Q: How does a small helical protein grip a site where exposed strands mix greasy side chains with threonines and charges, flanked by loops bearing histidine and tryptophan? That is the problem posed by a Rieske (2Fe-2S) protein from Halobacteria, paired here with a 90-residue minibinder.

The target sequence is: MSEYEVASVDDVDDGERVTIQLEGREISVFNLDGEYKAYNNWCAHQAGPACEGNVTGTTEVEYDRETTELELNYCREGEILNCPWHGWEYDLTSGECLSRQGVKLPEYPTEVRDGTIYVTL

The starting binder is: GREEFRRRLRELGRRVERLARAVRQAIRRFSEEEEIDRSALFYYARLRNAILYYREERLPEEEMFNKFRRVYEDTLEDPVMAEALRRLQQ

Modelled complex:
Amino acid sequence: MSEYEVASVDDVDDGERVTIQLEGREISVFNLDGEYKAYNNWCAHQAGPACEGNVTGTTEVEYDRETTELELNYCREGEILNCPWHGWEYDLTSGECLSRQGVKLPEYPTEVRDGTIYVTL
Amino acid sequence: GREEFRRRLRELGRRVERLARAVRQAIRRFSEEEEIDRSALFYYARLRNAILYYREERLPEEEMFNKFRRVYEDTLEDPVMAEALRRLQQ
């Protein structure tokens, strides 16, 4: 396993990302409110460039089984990555796909030392 | 052209809306069947999220078209949902 210097924290503002090539892989590092998450730019659906997509929130359903009423809540703004090819949604906090159970973006460990972001492959 | 593309996008959006209503009906009818209930709630959220993105203009129109198509096809291709939607017609 190899560790790579990616960027200064000053170069990746909250809600932004930086994309780099490491060992033949395109990896994007997202700043999620001061926590840095590194993912492979590879959507499980036909290998689309997931990390080039827009970051949004998502809609959650609250269902009252007694009344059969549904409530829709838009939430988690800034945490959901939308693959631009087919619109699959990924939870940036965990890498998990919201569109298909059991699917994840490949994640890589990150560490910040002295204001510098490192990624381990 | 662009005008024709937007017409097709609106039409696909209306199809997604109709599918969302059918899935909502499945939720009401099959709420005691845990597998159907869980699957229907999952797809309902995804269908409604796509509709919200379109209405709020949160994505470029071409990406929106792809998102509508994908969620529509995913919902209909799911075996649990396909069976549930078929049973609604009984």

A: It has to match shape and chemistry patch by patch, which we can examine by mutating the binder and comparing each variant with the working design, the best one so far. All structures here, and all judgments of whether binding rises, falls or holds steady, are computed rather than measured.

Q: Say whether N66->H raises binding.

A: It doesn't; predicted binding is about flat. In the binder's third helix, N66 only grazes the target's P84, W85 and H86. Histidine rests against W85 and H86, but the binder's R70 loses its own contact with H86 and comes near the target's like-charged R100. These effects may cancel, and N66 stays.

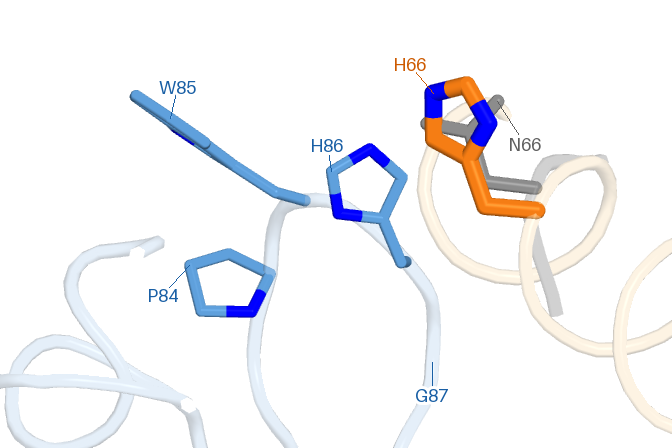
N66->H is shown beside target P84, W85, H86 and G87, with the old side chain gray, the new one orange and target residues blue. Each close-up shows one of several predicted models, with close polar atoms joined by dashes; the description keeps to bonds found in a majority of the models.

Q: Does N49->D reduce how well the binder holds onto the target?

A: Yes, the predicted hold is reduced. N49, in the second helix, lies against target T58 and T59 and hydrogen-bonds to E89 and to both the backbone and side chain of T59. The variant cannot be placed reliably, so its contacts are unknown. Aspartate lacks the amide's hydrogen-bond donor and would bring negative charge toward E89, which may explain the loss.

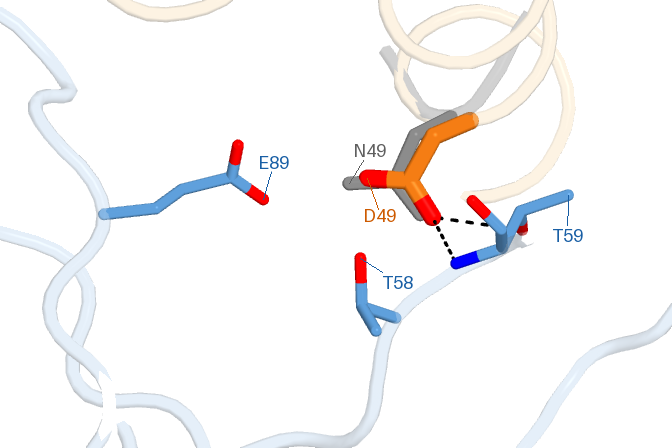
N49->D is shown with target T58, T59 and E89.

Q: If D37->Y were the only difference from the working design, would binding remain the same?

A: No, it is predicted to increase. D37, in the second helix, forms a salt bridge with target R65. Tyrosine hydrogen-bonds to that arginine and lies against both it and target Y63, while the binder's E34 takes over the salt bridge. The ring seems to add buried surface without sacrificing charge pairing. Y37 joins the working design.

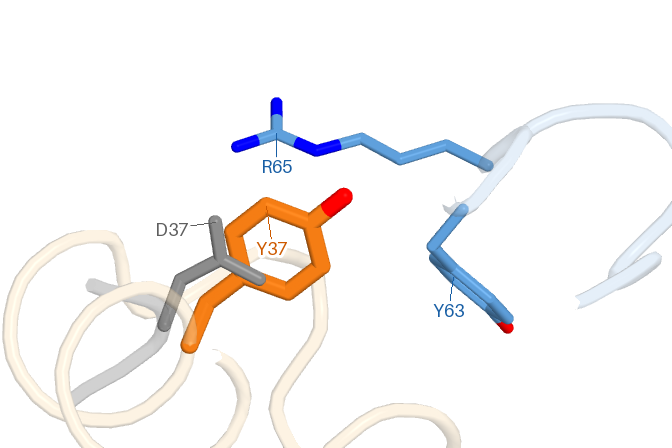
D37->Y is shown with target Y63 and R65.

Q: Say whether N49->E strengthens binding.

A: It doesn't; it lowers computed binding. Of the asparagine's contacts, glutamate keeps only a hydrogen bond to target T59. The binder shifts, making some new contacts but losing others, including the salt bridge from its E34 to target R65. A longer, acidic side chain probably fits poorly beside target E89, so N49 remains.

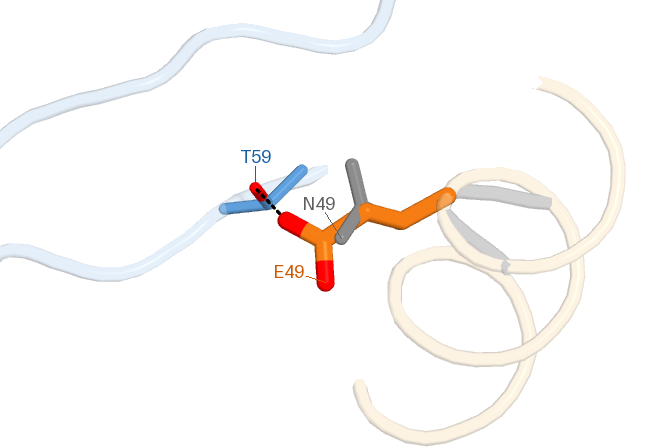
N49->E is shown with target T59, the old binder overlaid on the new pose.

Q: Do Y44->Q and A45->E together loosen the binder's hold?

A: Yes, the modelled hold is weaker. In the second helix, Y44 spans a hydrophobic patch formed by target V61, L70 and L72, whereas glutamine reaches only L70. A45 touches target V61; glutamate keeps that contact, bonds to the V61 backbone and also meets target E60. The binder's R46 loses its hydrogen bonds to target T58 and T59. Reduced hydrophobic cover or neighbouring acids could be responsible, but neither mutation can be singled out, and neither is kept.

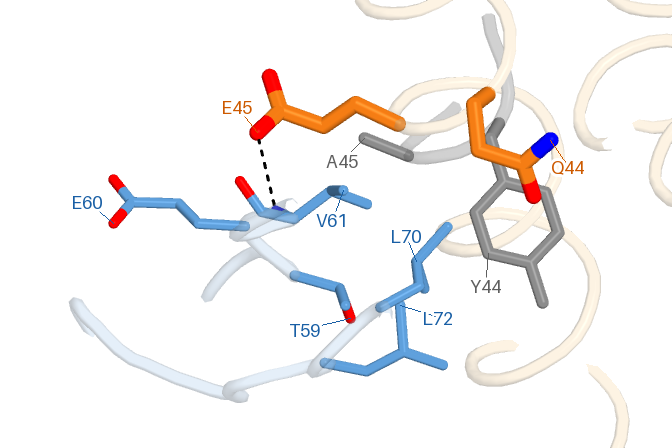
Y44->Q and A45->E are shown with target T59, E60, V61, L70 and L72.

Q: With R48->L as the only difference, would binding stay the same?

A: No, it is expected to decrease. At this second-helix position, arginine and leucine both contact target L72, so the local contacts don't explain the drop. Elsewhere, the binder's R46 loses its bond to the backbone of target T59, and its R38 approaches the positive R65 of the target. R48 stays.

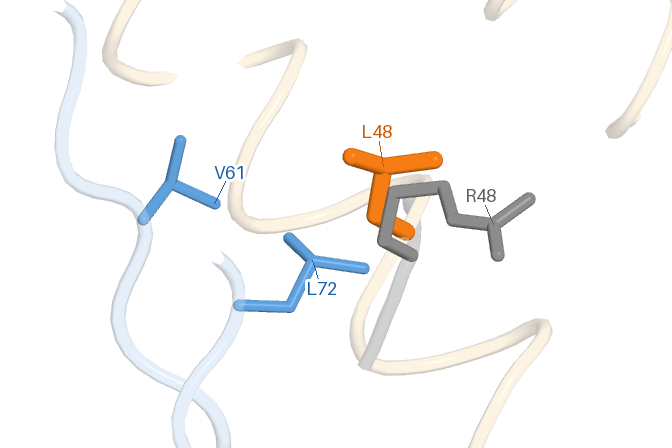
R48->L is shown with target V61 and L72.

Q: Say whether Y44->L combined with R48->I raises binding.

A: It doesn't; predicted binding is roughly level. Leucine at 44 keeps target L70 but gives up V61 and L72. Isoleucine at 48 touches V61 as well as the L72 that arginine reached. One side chain may be covering what the other vacates, a helical turn away. The working design is unchanged.

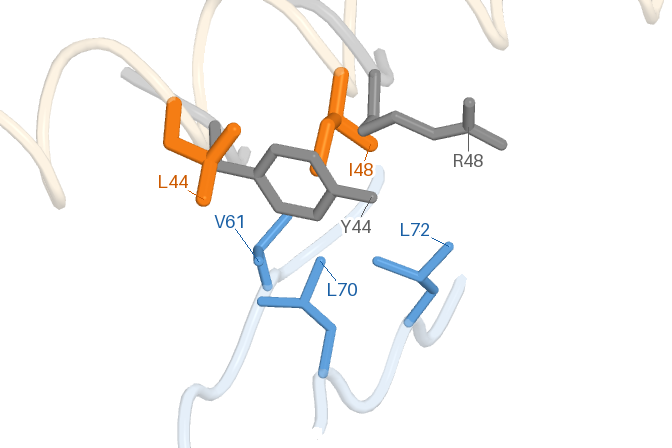
Y44->L and R48->I are shown with target V61, L70 and L72.

Q: Does R58->D weaken the hold on the target?

A: Yes, the predicted hold is greatly reduced. From a binder loop, R58 lies against target Y74, hydrogen-bonds to it and forms a salt bridge with target E77. No dependable pose emerges for the variant. Aspartate is plausibly too short and polar to cover Y74, and E77 may repel it. It is not carried forward.

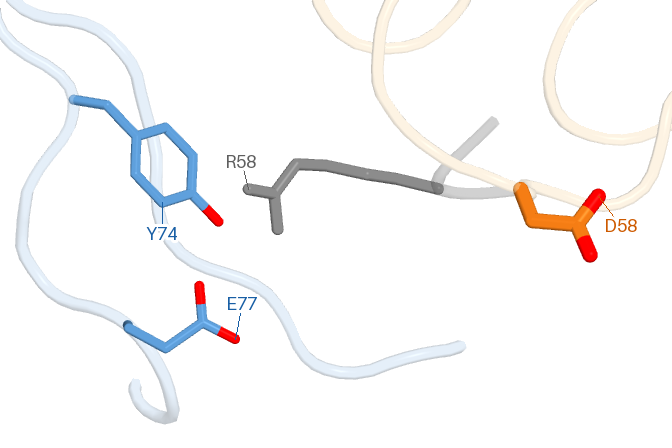
R58->D is shown with target Y74 and E77, the variant overlaid on the earlier design's pose.

Q: If R58->M were the sole change, would binding remain the same?

A: No, computed binding increases. Methionine gives up the arginine's hydrogen bond and salt bridge, but stays against target Y74 and also reaches target T56. The gain comes although the binder's R70 loses target H45 and its D74 loses a bond to target W88. This suggests that a long side chain able to pack matters more here than positive charge. The working design now carries Y37 and M58.

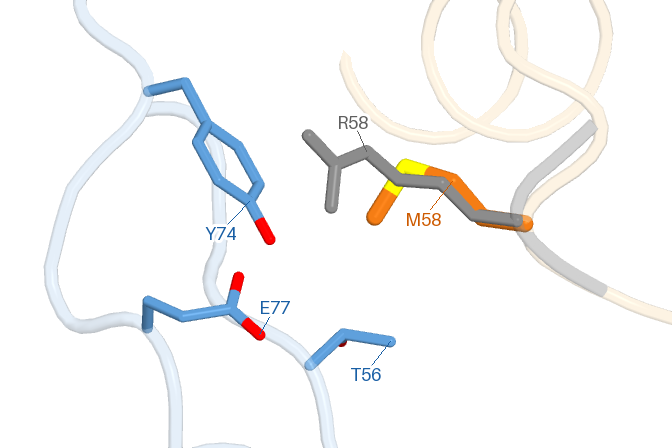
R58->M is shown with target T56, Y74 and E77.

Q: Say whether I27->Y together with D74->Q improves binding.

A: It doesn't; predicted binding falls sharply. I27, in the first helix, touches target Y63, and tyrosine adds target L70. D74, in the third helix, only brushes target W88, while glutamine bonds to W88 and the backbone of target S99. The binder's Y44 does lose target V61, but the contacts mostly look like gains and don't account for so large a fall. Both mutations are dropped.

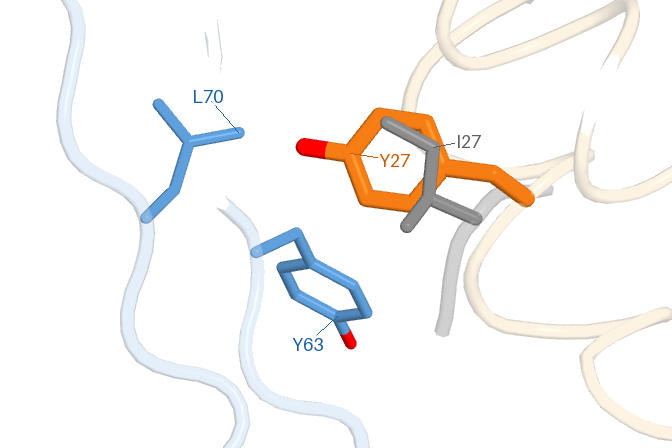
I27->Y is shown with target Y63 and L70.

Q: Does Y44->L on its own reduce the hold?

A: Yes, the modelled hold is far weaker. Where tyrosine covers target V61, L70 and L72, leucine finds no lasting contact. The binder shifts, separating its A45 from target V61 and its M58 from target Y74, and breaking the hydrogen bond from its Y37 to target R65. The same leucine is tolerated alongside I48, which supports the idea of compensation, although that variant also has arginine at 58. Y44 stays.

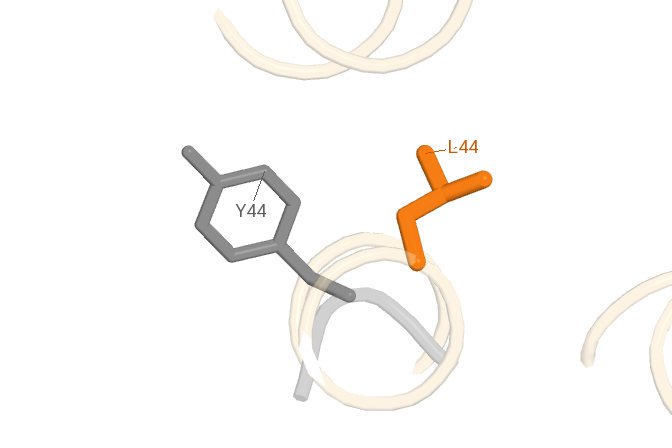
Y44->L is shown with the old binder overlaid on the new pose and no target residue near enough to draw.

Q: If M58->V and K67->R were the only differences, would binding be preserved?

A: No, it is predicted to decrease steeply. Methionine rests on target T56 and Y74, whereas valine merely skims target N54 and T56. In the third helix, arginine retains the contacts of K67 with target N82 and G87 but lacks its salt bridge to target E89. Either loss could matter, and this pairing cannot separate them. M58 and K67 remain.

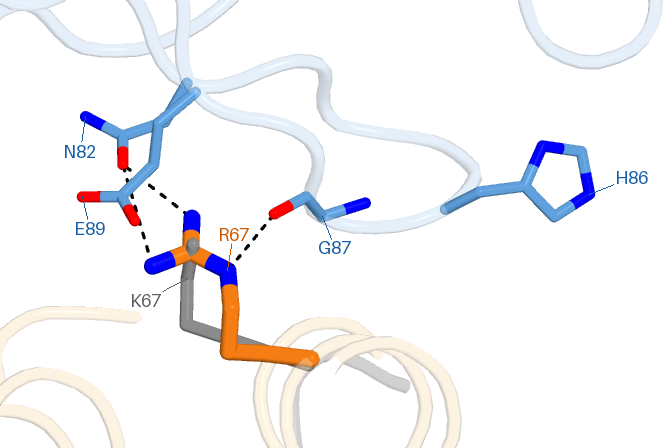
K67->R is shown with target N82, H86, G87 and E89.

Q: Say whether N49->D raises binding now that Y37 and M58 are present.

A: It doesn't; it again lowers predicted binding. Here aspartate keeps the asparagine's contacts with target T58 and T59, but the hydrogen bond to target E89 gives way to a close approach of negative charges. Repulsion is a reasonable inference, consistent with both acids faring worse at this position. N49 is retained.

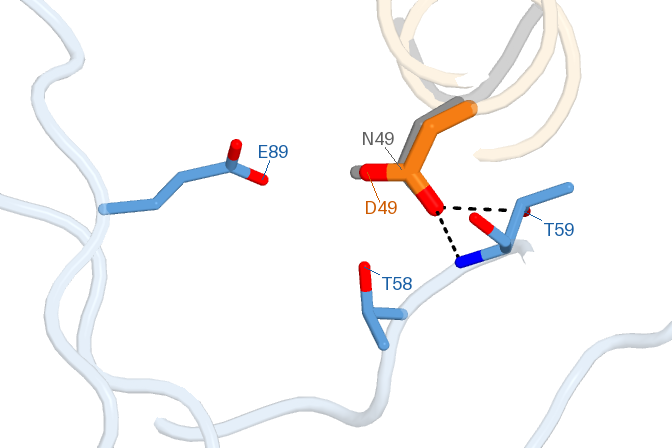
N49->D is shown beside target T58, T59 and E89.

Q: Does L59->R reduce how well the binder holds on?

A: Yes, the computed hold is reduced. Either side chain touches target N54 from the binder's loop, but with arginine the binder's K67 loses its salt bridge to target E89, its M58 leaves target T56, and its F42 leaves target S99. The cost appears to be indirect, and L59 stays.

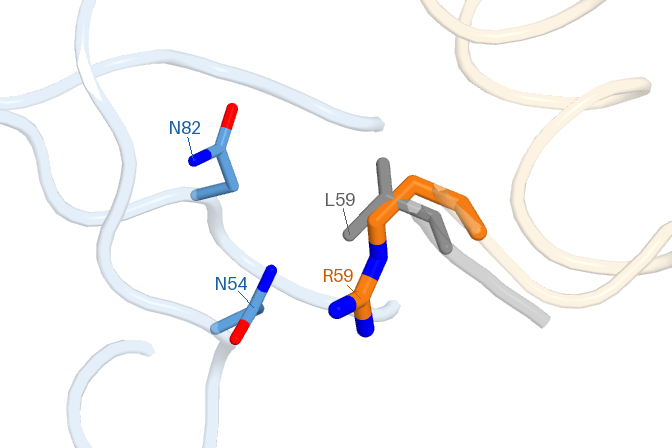
L59->R is shown with target N54 and N82.

Q: With just L52->R and Y53->L changed, would binding remain the same?

A: No, it is predicted to increase. Both sit in the second helix. Arginine lies against target Y74, as L52 does. Leucine at 53 keeps the tyrosine's packing against target T56 but gives up its hydrogen bonds to T56 and the backbone of target G57. The binder's D74 regains its bond to target W88. These contacts don't clearly explain the gain, and neither mutation can be credited alone. Both enter the working design.

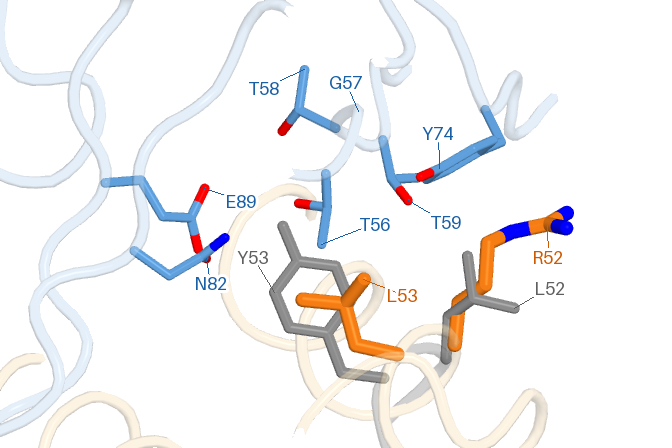
L52->R and Y53->L are shown with target T56, G57, T58, T59, Y74, N82 and E89.

Q: Say whether R70->N raises binding.

A: It doesn't; modelled binding is essentially flat. R70, in the third helix, contacts target H45, H86 and W88. Asparagine reaches only H86, and the bond from the binder's D74 to W88 disappears. The lost contacts apparently contribute little on balance. The working design keeps R70.

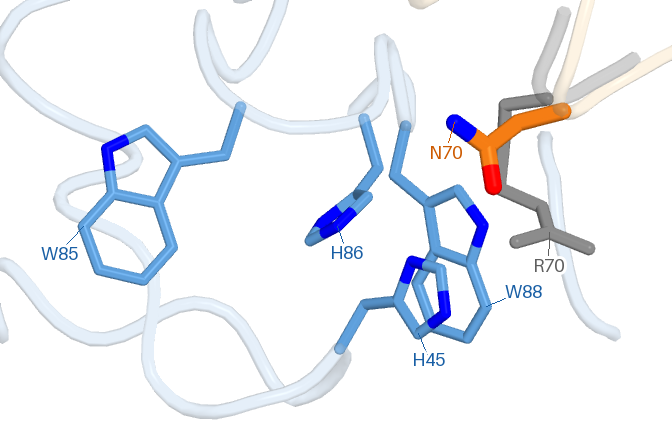
R70->N is shown with target H45, W85, H86 and W88.

Q: Which design ranks highest overall?

A: The one carrying D37->Y, L52->R, Y53->L and R58->M. It is predicted to bind far better than the starting binder, and its interface is modelled with confidence.

Its sequence is: GREEFRRRLRELGRRVERLARAVRQAIRRFSEEEEIYRSALFYYARLRNAIRLYREEMLPEEEMFNKFRRVYEDTLEDPVMAEALRRLQQ

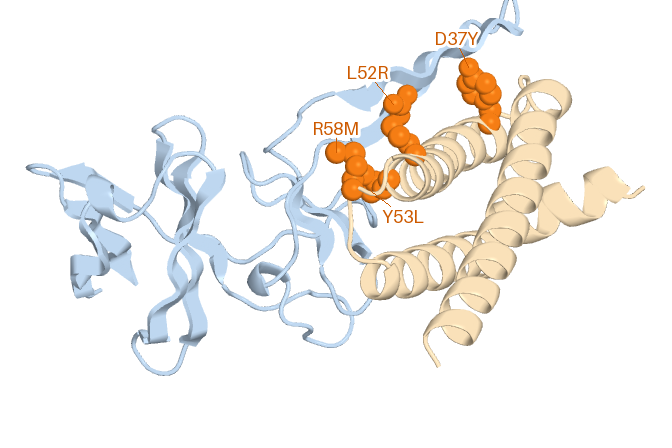
The whole final complex is shown with the target pale blue, the binder pale orange and side chains that differ from the start as orange spheres.

Q: What does this target want from a binder?

A: The predictions favor a helix that covers the target's strands with broad side chains while matching their polar groups. That means tyrosine at binder position 37 against target Y63 and R65, and tyrosine at 44 across target V61, L70 and L72. Position 49 is best served by a neutral amide that can bond to target T59 and E89, and loop position 58 by a long, flexible side chain such as methionine against target Y74. Arginine at 52 and leucine at 53 are favored as a pair. Lysine at 67, paired with target E89, looks worth keeping, though no variant isolates it, while positions 66 and 70 seem more forgiving.

The predictions argue against acids at 49 or 58, leucine at 48, arginine at 59, and shrinking 44 without a neighbour to cover its patch. They also warn against trusting added contacts alone, since tyrosine at 27 with glutamine at 74 reaches more of the target yet is expected to bind much more weakly.